Substitutions in a minibinder for a fungal protein kinase domain-containing protein

The target is a fungal-type protein kinase domain-containing protein from Agaricomycetes incertae sedis.

Target sequence: MHPPLTPNAIYAALYWRTDGKYHWALIVTDSSVSGKKLHATNLEDPTTWRYASDDFDVSAEWKPLVILAQIGVASEGTSSVDDILRMIPMATPACDSPHPFTCRIWFREAVRVLIAQGMVTCRSVDALEKELTLLADDNGNSVALGRPWKLHSDVDSVS

Starting binder sequence: MKIKRLRKEFKKIEKVMEKLLKKFSKLSKKEIKKILKMQKKVFEEGLKEMEEENIDEKEFLETFKTNVTKNFYYDFGQEKFPKELKKEFKKI

In silico complex, binder last:
């Protein structure tokens, strides 16, 4: 049994992968269980990244979610966030150079965009990424073994 | 003794994973080794939990195989890959 999500909130979502890395996404909620999953993905073609906006329902999530961590507020709703984030180029921003573009690099730029919109309060994207990685590391191998994901409502980097 | 037997079973599982990663993925030898190393780390952590929680050995192995199949499906997205994993896992 999982605690309910906060509606109209922005969650960081980290998913377990077989090589020990995580897949990084944003979940923007419209209820205590549902919303939109927003991310960059190359699942269909490893050489091509695309923006994806998928319906999300926490009770129906079959992918190996490790954590959901509340990082922001989406007062204008899921469509507003989707419209903003879909404009992010599928390329490494200058401030992240020379790192190759990945879902993690997209996530970093998405957070910067959300900070500029007033939806996330965070002084350091590096600190946020490190904190989220540590939270996920604490649960990732348990999820790989079939254990449930964890909810984090008090992320230090955004408080 | 029990742990040693389970580690022998993991080596069989590892060979299956390696075979199918080579067959169905475009991954390099280095990338495959990284995946296999991670699976071994997860298996070893699972052995600790099995002992601490008194989980049955057979149940542990079957659950581990099931989770490997699901996790590889999530990463590679090919229905043929998990079907072949299930098929090969039944042989061992």
């Amino acid at each position: 049994m999982h605690p309910p999500l906060t509606p109209n909130a922005i969650y960081a979502a980290l998913y377990w992968r077989t090589d020990g890395k995580y897949h990084w996404a944003l979940i923007v909620t419209d209820s205590s269980v549902s919303g939109k999953k927003l991310h960059a993905t190359n699942l269909e073609d490893p050489t091509t990244w695309r923006y994806a906006s998928d319906d999300f329902d926490v009770s129906a999530e079959w992918k190996p979610l490790v954590i959901l961590a509340q990082i922001g507020v989406a007062s204008e709703g899921t469509s507003s966030v989707d419209d903003i984030l879909r404009m992010i180029p599928m390329a490494t921003p200058a401030c992240d150079s020379p790192h190759p573009f990945t879902c993690r690099i997209w996530f970093r730029e998405a957070v910067r965009v959300l900070i500029a919109q007033g939806m996330v309060t965070c002084r350091s994207v590096d600190a946020l990424e490190k904190e989220l990685t540590l939270l996920a590391d604490d649960n990732g191998n348990s999820v790989a073994l079939g254990r449930p994901w964890k909810l984090h409502s008090d992320v230090d980097s955004v408080s | 003794m029990k742990i040693k037997r389970l580690r022998k079973e993991f080596k069989k599982i590892e060979k299956v994973m390696e075979k199918l990663l080579k067959k169905f993925s475009k991954l390099s030898k280095k990338e495959i080794k990284k995946i296999l190393k991670m699976q071994k780390k997860v298996f070893e952590e699972g052995l600790k939990e099995m002992e601490e929680e008194n989980i049955d050995e057979k149940e542990f192995l079957e659950t581990f195989k099931t989770n490997v199949t699901k996790n590889f499906y999530y990463d590679f997205g090919q229905e043929k890959f998990p079907k072949e994993l299930k098929k090969e896992f039944k042989k061992i």

All structures and binding changes described here are computational predictions, not experimental observations.

1. The first trial applies p.Ile35Val/p.Asn67Tyr to the starting binder, the initial working design. Binder Ile35 rests against target Thr18 and Asp19, while binder Asn67 touches target Leu145 and hydrogen-bonds to its backbone. Given these substitutions, the binder is predicted to bind far worse, and both are discarded. No reliable bound arrangement emerges. Valine may cover too little surface, or tyrosine may be too bulky, but their effects cannot be separated.

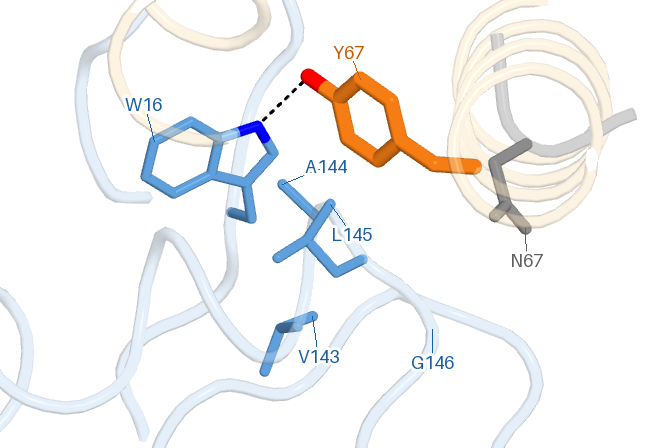
The p.Asn67Tyr site, with the old side chain gray, the new one orange, and target residues including Ala144 and Leu145 blue. These views use one predicted model apiece and draw its polar contacts as dashes; the discussion ignores those that don't recur across predictions.

2. In p.Glu53Leu/p.Phe64Tyr, the binder gives up a glutamate that forms a salt bridge with target Arg147 and a phenylalanine that lies against target Leu145. The pair is best called about neutral for predicted binding, and the working design stays. Binder Leu53 only grazes Arg147, while Tyr64 keeps the Leu145 contact. This suggests that the salt bridge is dispensable and the added hydroxyl tolerated.

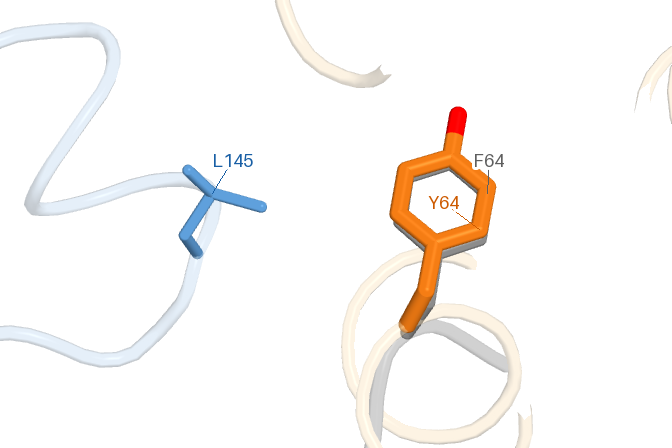
Binder substitution p.Phe64Tyr beside target Leu145.

3. Next comes p.Met38Gln/p.Pro82Ile. Binder Met38 sits against target Trp16, Thr18, Asp19 and Gly20, whereas Pro82, in binder helix 4, has no lasting target contact. Following these substitutions, the modelled complex is much less stable, and the pair is dropped. Binder Gln38 touches Trp16 and hydrogen-bonds to target Asn141, but loses methionine's other contacts, and binder Gln39 releases the Thr18 backbone. Either substitution could cause this shift, the proline replacement indirectly.

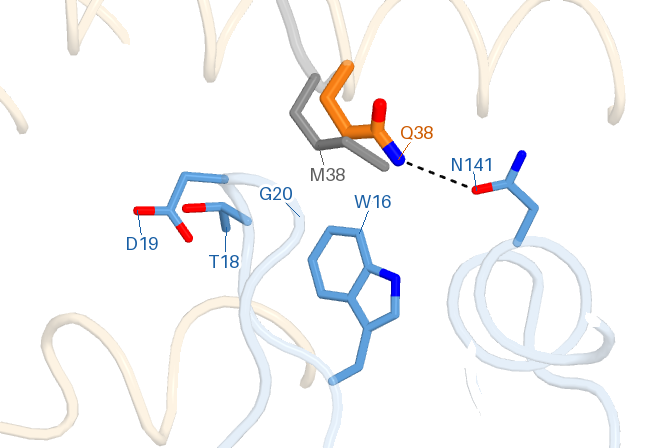
Binder substitution p.Met38Gln with target Trp16, Thr18, Asp19, Gly20 and Asn141.

4. The pair p.Glu49Asp/p.Tyr74Ile alters binder helices 2 and 3. Glu49 forms a salt bridge with target Arg147, and Tyr74 lies along target Trp62, Lys63 and Pro64, hydrogen-bonding to the Trp62 backbone. Predicted affinity is severely compromised, so neither is kept. The binder cannot be placed with confidence. The shorter aspartate might fall short of Arg147, and isoleucine lacks tyrosine's ring and hydroxyl, but both explanations are conjecture.

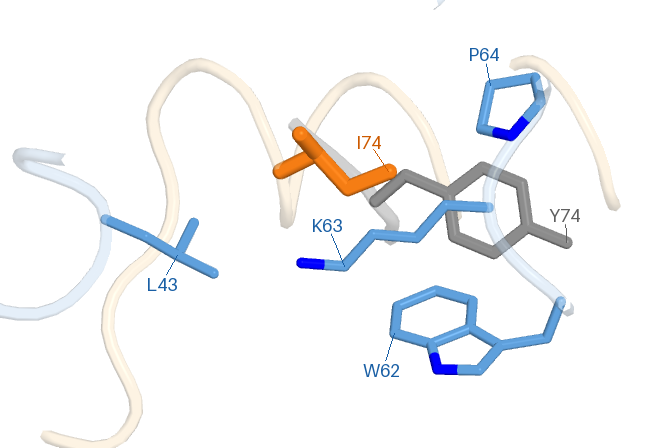
Binder substitution p.Tyr74Ile with target Leu43, Trp62, Lys63 and Pro64.

5. With p.Met38Arg/p.Phe72Thr, the binder exchanges the methionine covering target Trp16 and Thr18 through Gly20, along with a phenylalanine touching Thr18. If so changed, it is expected to bind far worse, and the working design stands. Binder Arg38 contacts Trp16 and Gly20 and hydrogen-bonds to the target Arg17 backbone, while binder Thr72 scarcely reaches Thr18. Binder Gln39 also loses its bond to Thr18, so a looser hold on that residue plausibly contributes.

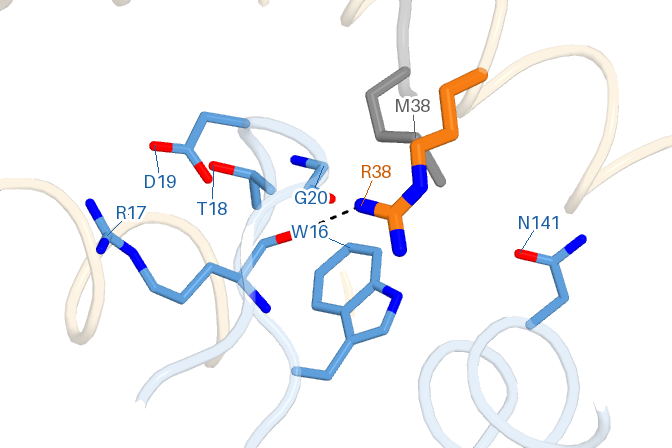
Binder substitution p.Met38Arg with target Trp16 through Gly20 and Asn141.

6. The substitutions p.Ile35Phe/p.Phe64Met replace the binder's isoleucine against target Thr18 and Asp19 and its phenylalanine against target Leu145. The pair counts as a heavy loser for predicted binding and is set aside. There is no dependable complex to explain why. A ring at binder position 35 may crowd the target loop, or flexible methionine may cover Leu145 less well.

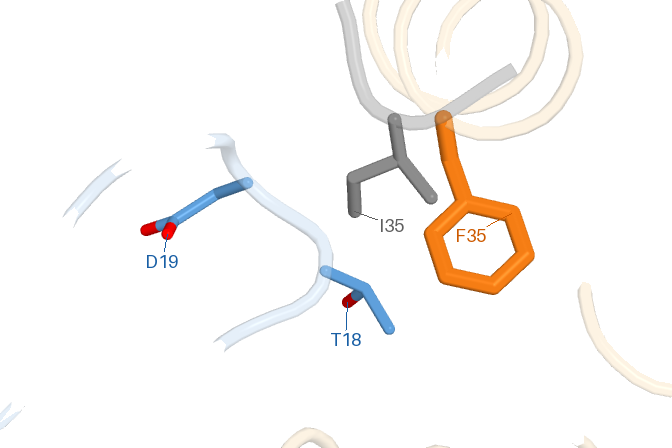
Binder substitution p.Ile35Phe with target Thr18 and Asp19.

7. This trial combines p.Phe64Tyr/p.Asp75Gln. Binder Phe64 touches target Leu145, and binder Asp75 forms a salt bridge with target Arg17 and hydrogen bonds with target Thr18. Following the change, the computed complex is less stable, and the pair is rejected. Tyr64 still meets Leu145, and Gln75 keeps the Thr18 bonds but loses Arg17. Because Tyr64 appears tolerated in trial 2, removing the aspartate is the likelier cause.

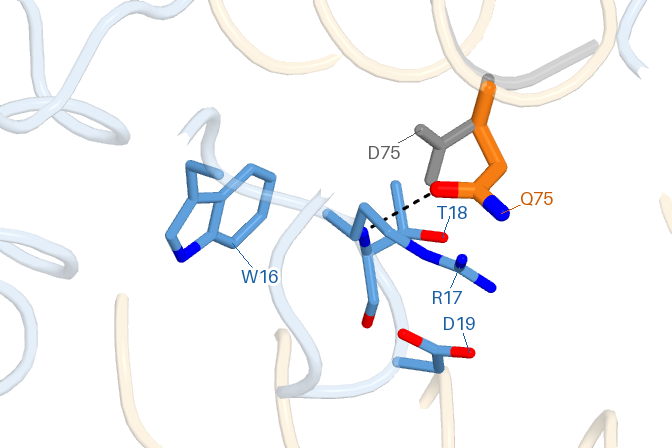
Binder substitution p.Asp75Gln with target Trp16 through Asp19.

8. Both parts of p.Lys34Arg/p.Met38Gln lie in binder helix 2. Lys34 sits near the like charge of target Lys21, and Met38 covers target Trp16 and Thr18 through Gly20. Predicted affinity is improved, and this becomes the working design. Binder Arg34 lies against target Asp19 and Lys21 and hydrogen-bonds to the Asp19 backbone. Binder Gln38 keeps methionine's contacts and adds a hydrogen bond to target Asn141. These gains apparently outweigh the loss of binder Asp75's salt bridge. Comparison with trial 3 shows that the fate of a design carrying Gln38 depends on the accompanying substitution.

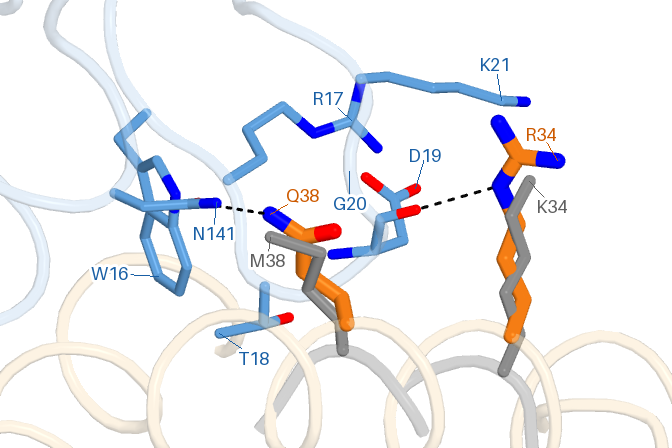
Binder substitutions p.Lys34Arg/p.Met38Gln with target Trp16 through Lys21 and Asn141.

9. In p.Gln39Asn/p.Asp75Tyr, both original binder residues hydrogen-bond to the backbone of target Thr18, and Asp75 also bonds to its side chain and touches target Arg17. Given this pair, the binder is predicted to bind much worse, so it is not adopted. No trustworthy placement is found. Shortening one polar side chain while greatly enlarging the other may dismantle the hydrogen bonding around Thr18.

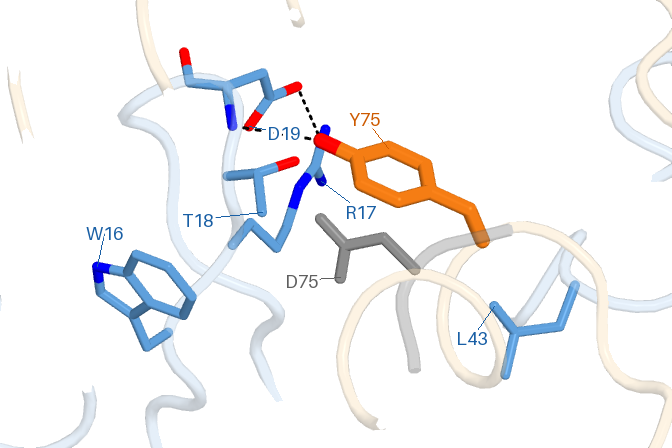
Binder substitution p.Asp75Tyr with target Trp16 through Asp19 and Leu43.

10. The pair p.Asn71Tyr/p.Phe76Trp enlarges two residues of binder helix 3. Asn71 touches target Trp16 and hydrogen-bonds to the target Ala144 backbone, while Phe76 brushes target Thr18. This is a loser for predicted binding, and the working design remains. Binder Tyr71 adds contacts with target Pro64 and the Val143 backbone, and binder Trp76 grazes target Leu43. However, binder Gln38 and Glu45 lose hydrogen bonds to target Asn141, as does binder Asn67 to target Leu145. The added bulk may gain local contacts by displacing others.

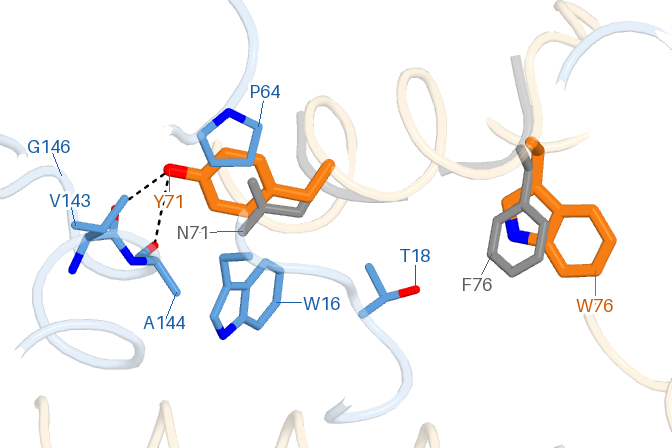
Binder substitutions p.Asn71Tyr/p.Phe76Trp with target residues including Trp16, Pro64, Val143 and Ala144.

11. Next is p.Arg34Asn/p.Ile35Ser. Binder Arg34 contacts target Lys21 and bonds to the Asp19 backbone, and binder Ile35 rests on target Thr18 and Asp19. Following these substitutions, the modelled complex is far less stable, and neither is retained. Asn34 hardly reaches Asp19, while Ser35 trades packing for a hydrogen bond to the Thr18 backbone. Binder Gln38 also loses target Asp19 and Asn141. The two short polar side chains seem unable to cover this loop.

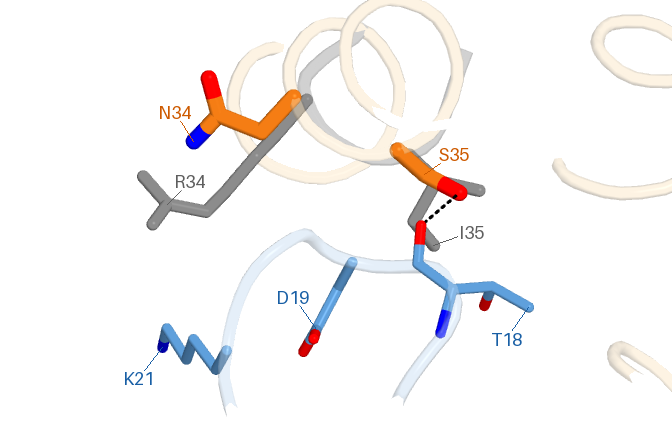
Binder substitutions p.Arg34Asn/p.Ile35Ser with target Thr18, Asp19 and Lys21.

12. The substitutions p.Glu45Phe/p.Asn67Arg face a target helix. Binder Glu45 hydrogen-bonds to target Asn141, and binder Asn67 touches target Ala144 and Leu145, bonding to the latter's backbone. Computed affinity is improved, and both enter the working design. Phe45 spreads across target Asn141, Ser142 and Leu145, while Arg67 bonds to the Ala144 backbone and lies along target Leu145 and Gly146. The ring probably buries more surface, and arginine may suit the exposed carbonyls at the helix end, though neither can be credited alone.

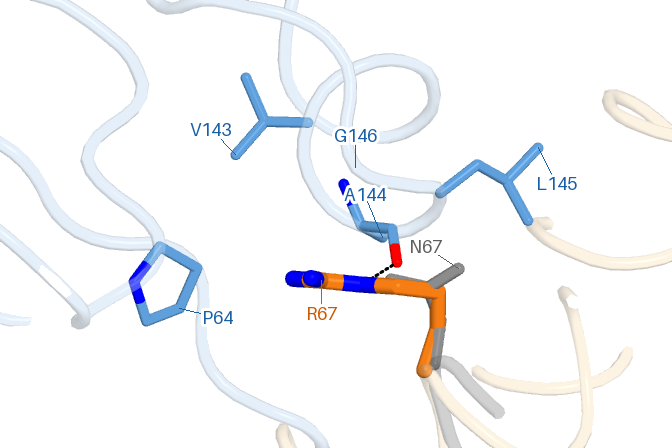
Binder substitution p.Asn67Arg with target Pro64 and Val143 through Gly146.

13. In p.Thr69Val/p.Phe76Tyr, binder Thr69 has no persistent target contact, and binder Phe76 only skims target Thr18 and Leu43. If given this pair, the binder is expected to bind better, and both are carried forward. Val69 still makes no lasting contact, and Tyr76 merely brushes Thr18. Elsewhere, binder Gln38 gains a hydrogen bond to the target Arg17 backbone, and binder Ile35 loses Thr18. The contacts do not clearly explain the gain.

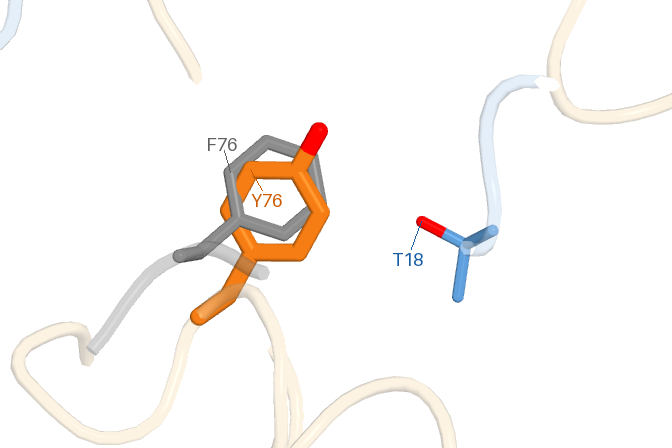
Binder substitution p.Phe76Tyr with target Thr18.

14. The pair p.Glu53Gln/p.Asp75Lys replaces two acidic binder residues. Glu53 now only grazes target Arg147, whereas Asp75 touches target Arg17 and hydrogen-bonds to target Thr18. The change rates as a heavy loser for predicted binding and is discarded. Gln53 has no steady partner, and Lys75 loses the Thr18 bonds while bringing a positive charge near Arg17. Since binder position 53 appears tolerant in trial 2, the charge reversal is the probable cause.

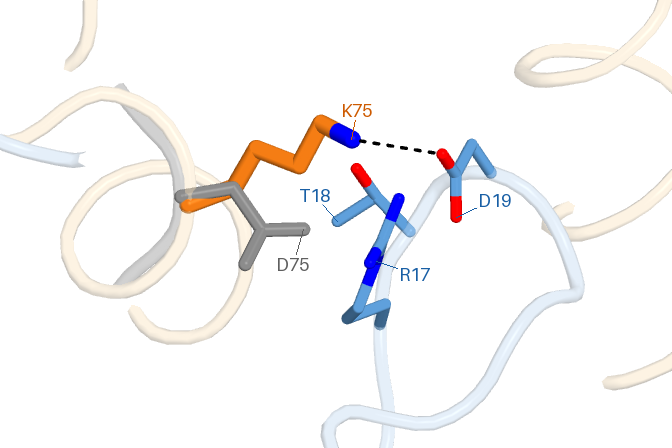
Binder substitution p.Asp75Lys with target Arg17, Thr18 and Asp19.

15. With p.Phe45Met/p.Tyr74Met, two binder rings become flexible chains. Phe45 covers target Asn141, Ser142 and Leu145, and Tyr74 meets target Trp62 and Pro64, bonding to the Trp62 backbone. Following the exchange, the predicted complex is much less stable, and the working design stays. Met45 retains only Asn141. Met74 touches target Trp62, Lys63 and Pro64 and makes a backbone hydrogen bond to Lys63, but loses the bond to Trp62. Rigid rings may fit one or both sites better.

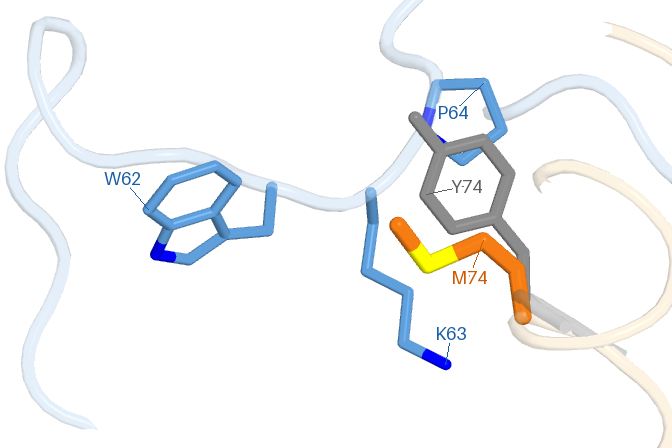
Binder substitution p.Tyr74Met with target Trp62, Lys63 and Pro64.

16. In p.Gly46Ile/p.Asn71Thr, binder Gly46 scarcely meets target Leu145, while binder Asn71 touches target Trp16 and bonds to the target Ala144 backbone. Predicted affinity is severely compromised, and the pair is dropped. Ile46 now presses against Leu145, and Thr71 keeps Trp16 but loses the Ala144 bond. Threonine may be too short to make that bond, or isoleucine may wedge the surfaces apart.

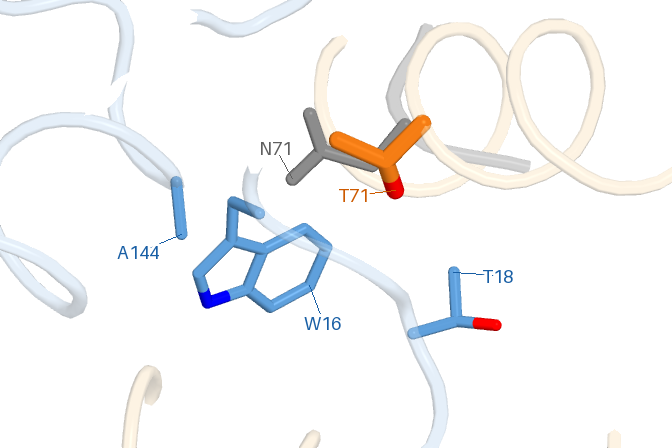
Binder substitution p.Asn71Thr with target Trp16, Thr18 and Ala144.

The best design is the one from trial 13. It carries p.Lys34Arg/p.Met38Gln/p.Glu45Phe/p.Asn67Arg/p.Thr69Val/p.Phe76Tyr, has a confidently modelled interface, and is predicted to bind far better than the starting binder.

Final binder sequence: MKIKRLRKEFKKIEKVMEKLLKKFSKLSKKEIKRILKQQKKVFEFGLKEMEEENIDEKEFLETFKTRVVKNFYYDYGQEKFPKELKKEFKKI

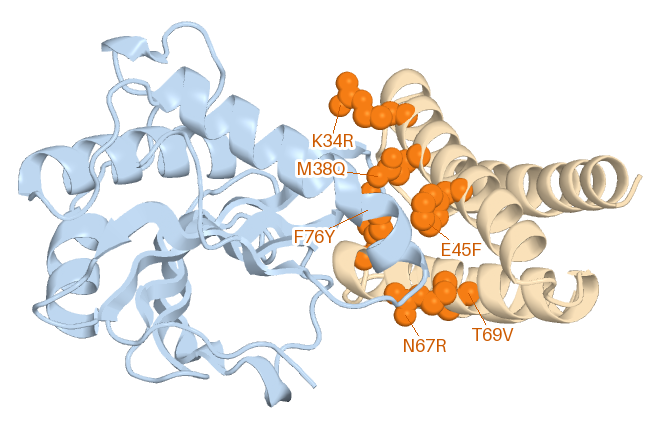
The whole final complex, with the target pale blue, the binder pale orange, and side chains that differ from the start as orange spheres.

The predictions favor a binder that holds three target patches with helices 2 and 3. At target Trp16 through Lys21, they favor hydrogen bonds supported by close packing. Binder Gln38, Gln39 and Asp75 bond to the target backbone, while binder Arg34, Ile35 and Phe72 cover the Thr18 and Asp19 loop.

At target Asn141 through Arg147, they favor nonpolar cover of Leu145 by binder Val42 and Phe45, hydrogen-bond donors at binder Arg67 and Asn71 for the target Ala144 backbone, and binder Glu49 opposite Arg147. At target Trp62 through Pro64, they favor binder Tyr74, which offers both a ring and a hydrogen bond. Binder Val69 and Tyr76 help as a pair for unclear reasons, and position 53 appears permissive.

The predictions disfavor replacing binder Asp75, with a positive charge near target Arg17 a particular liability. They also disfavor designs that resize binder Ile35, replace Asn71, or remove the rings at binder positions 45, 64, 72 and 74, although these warnings all rest on paired substitutions.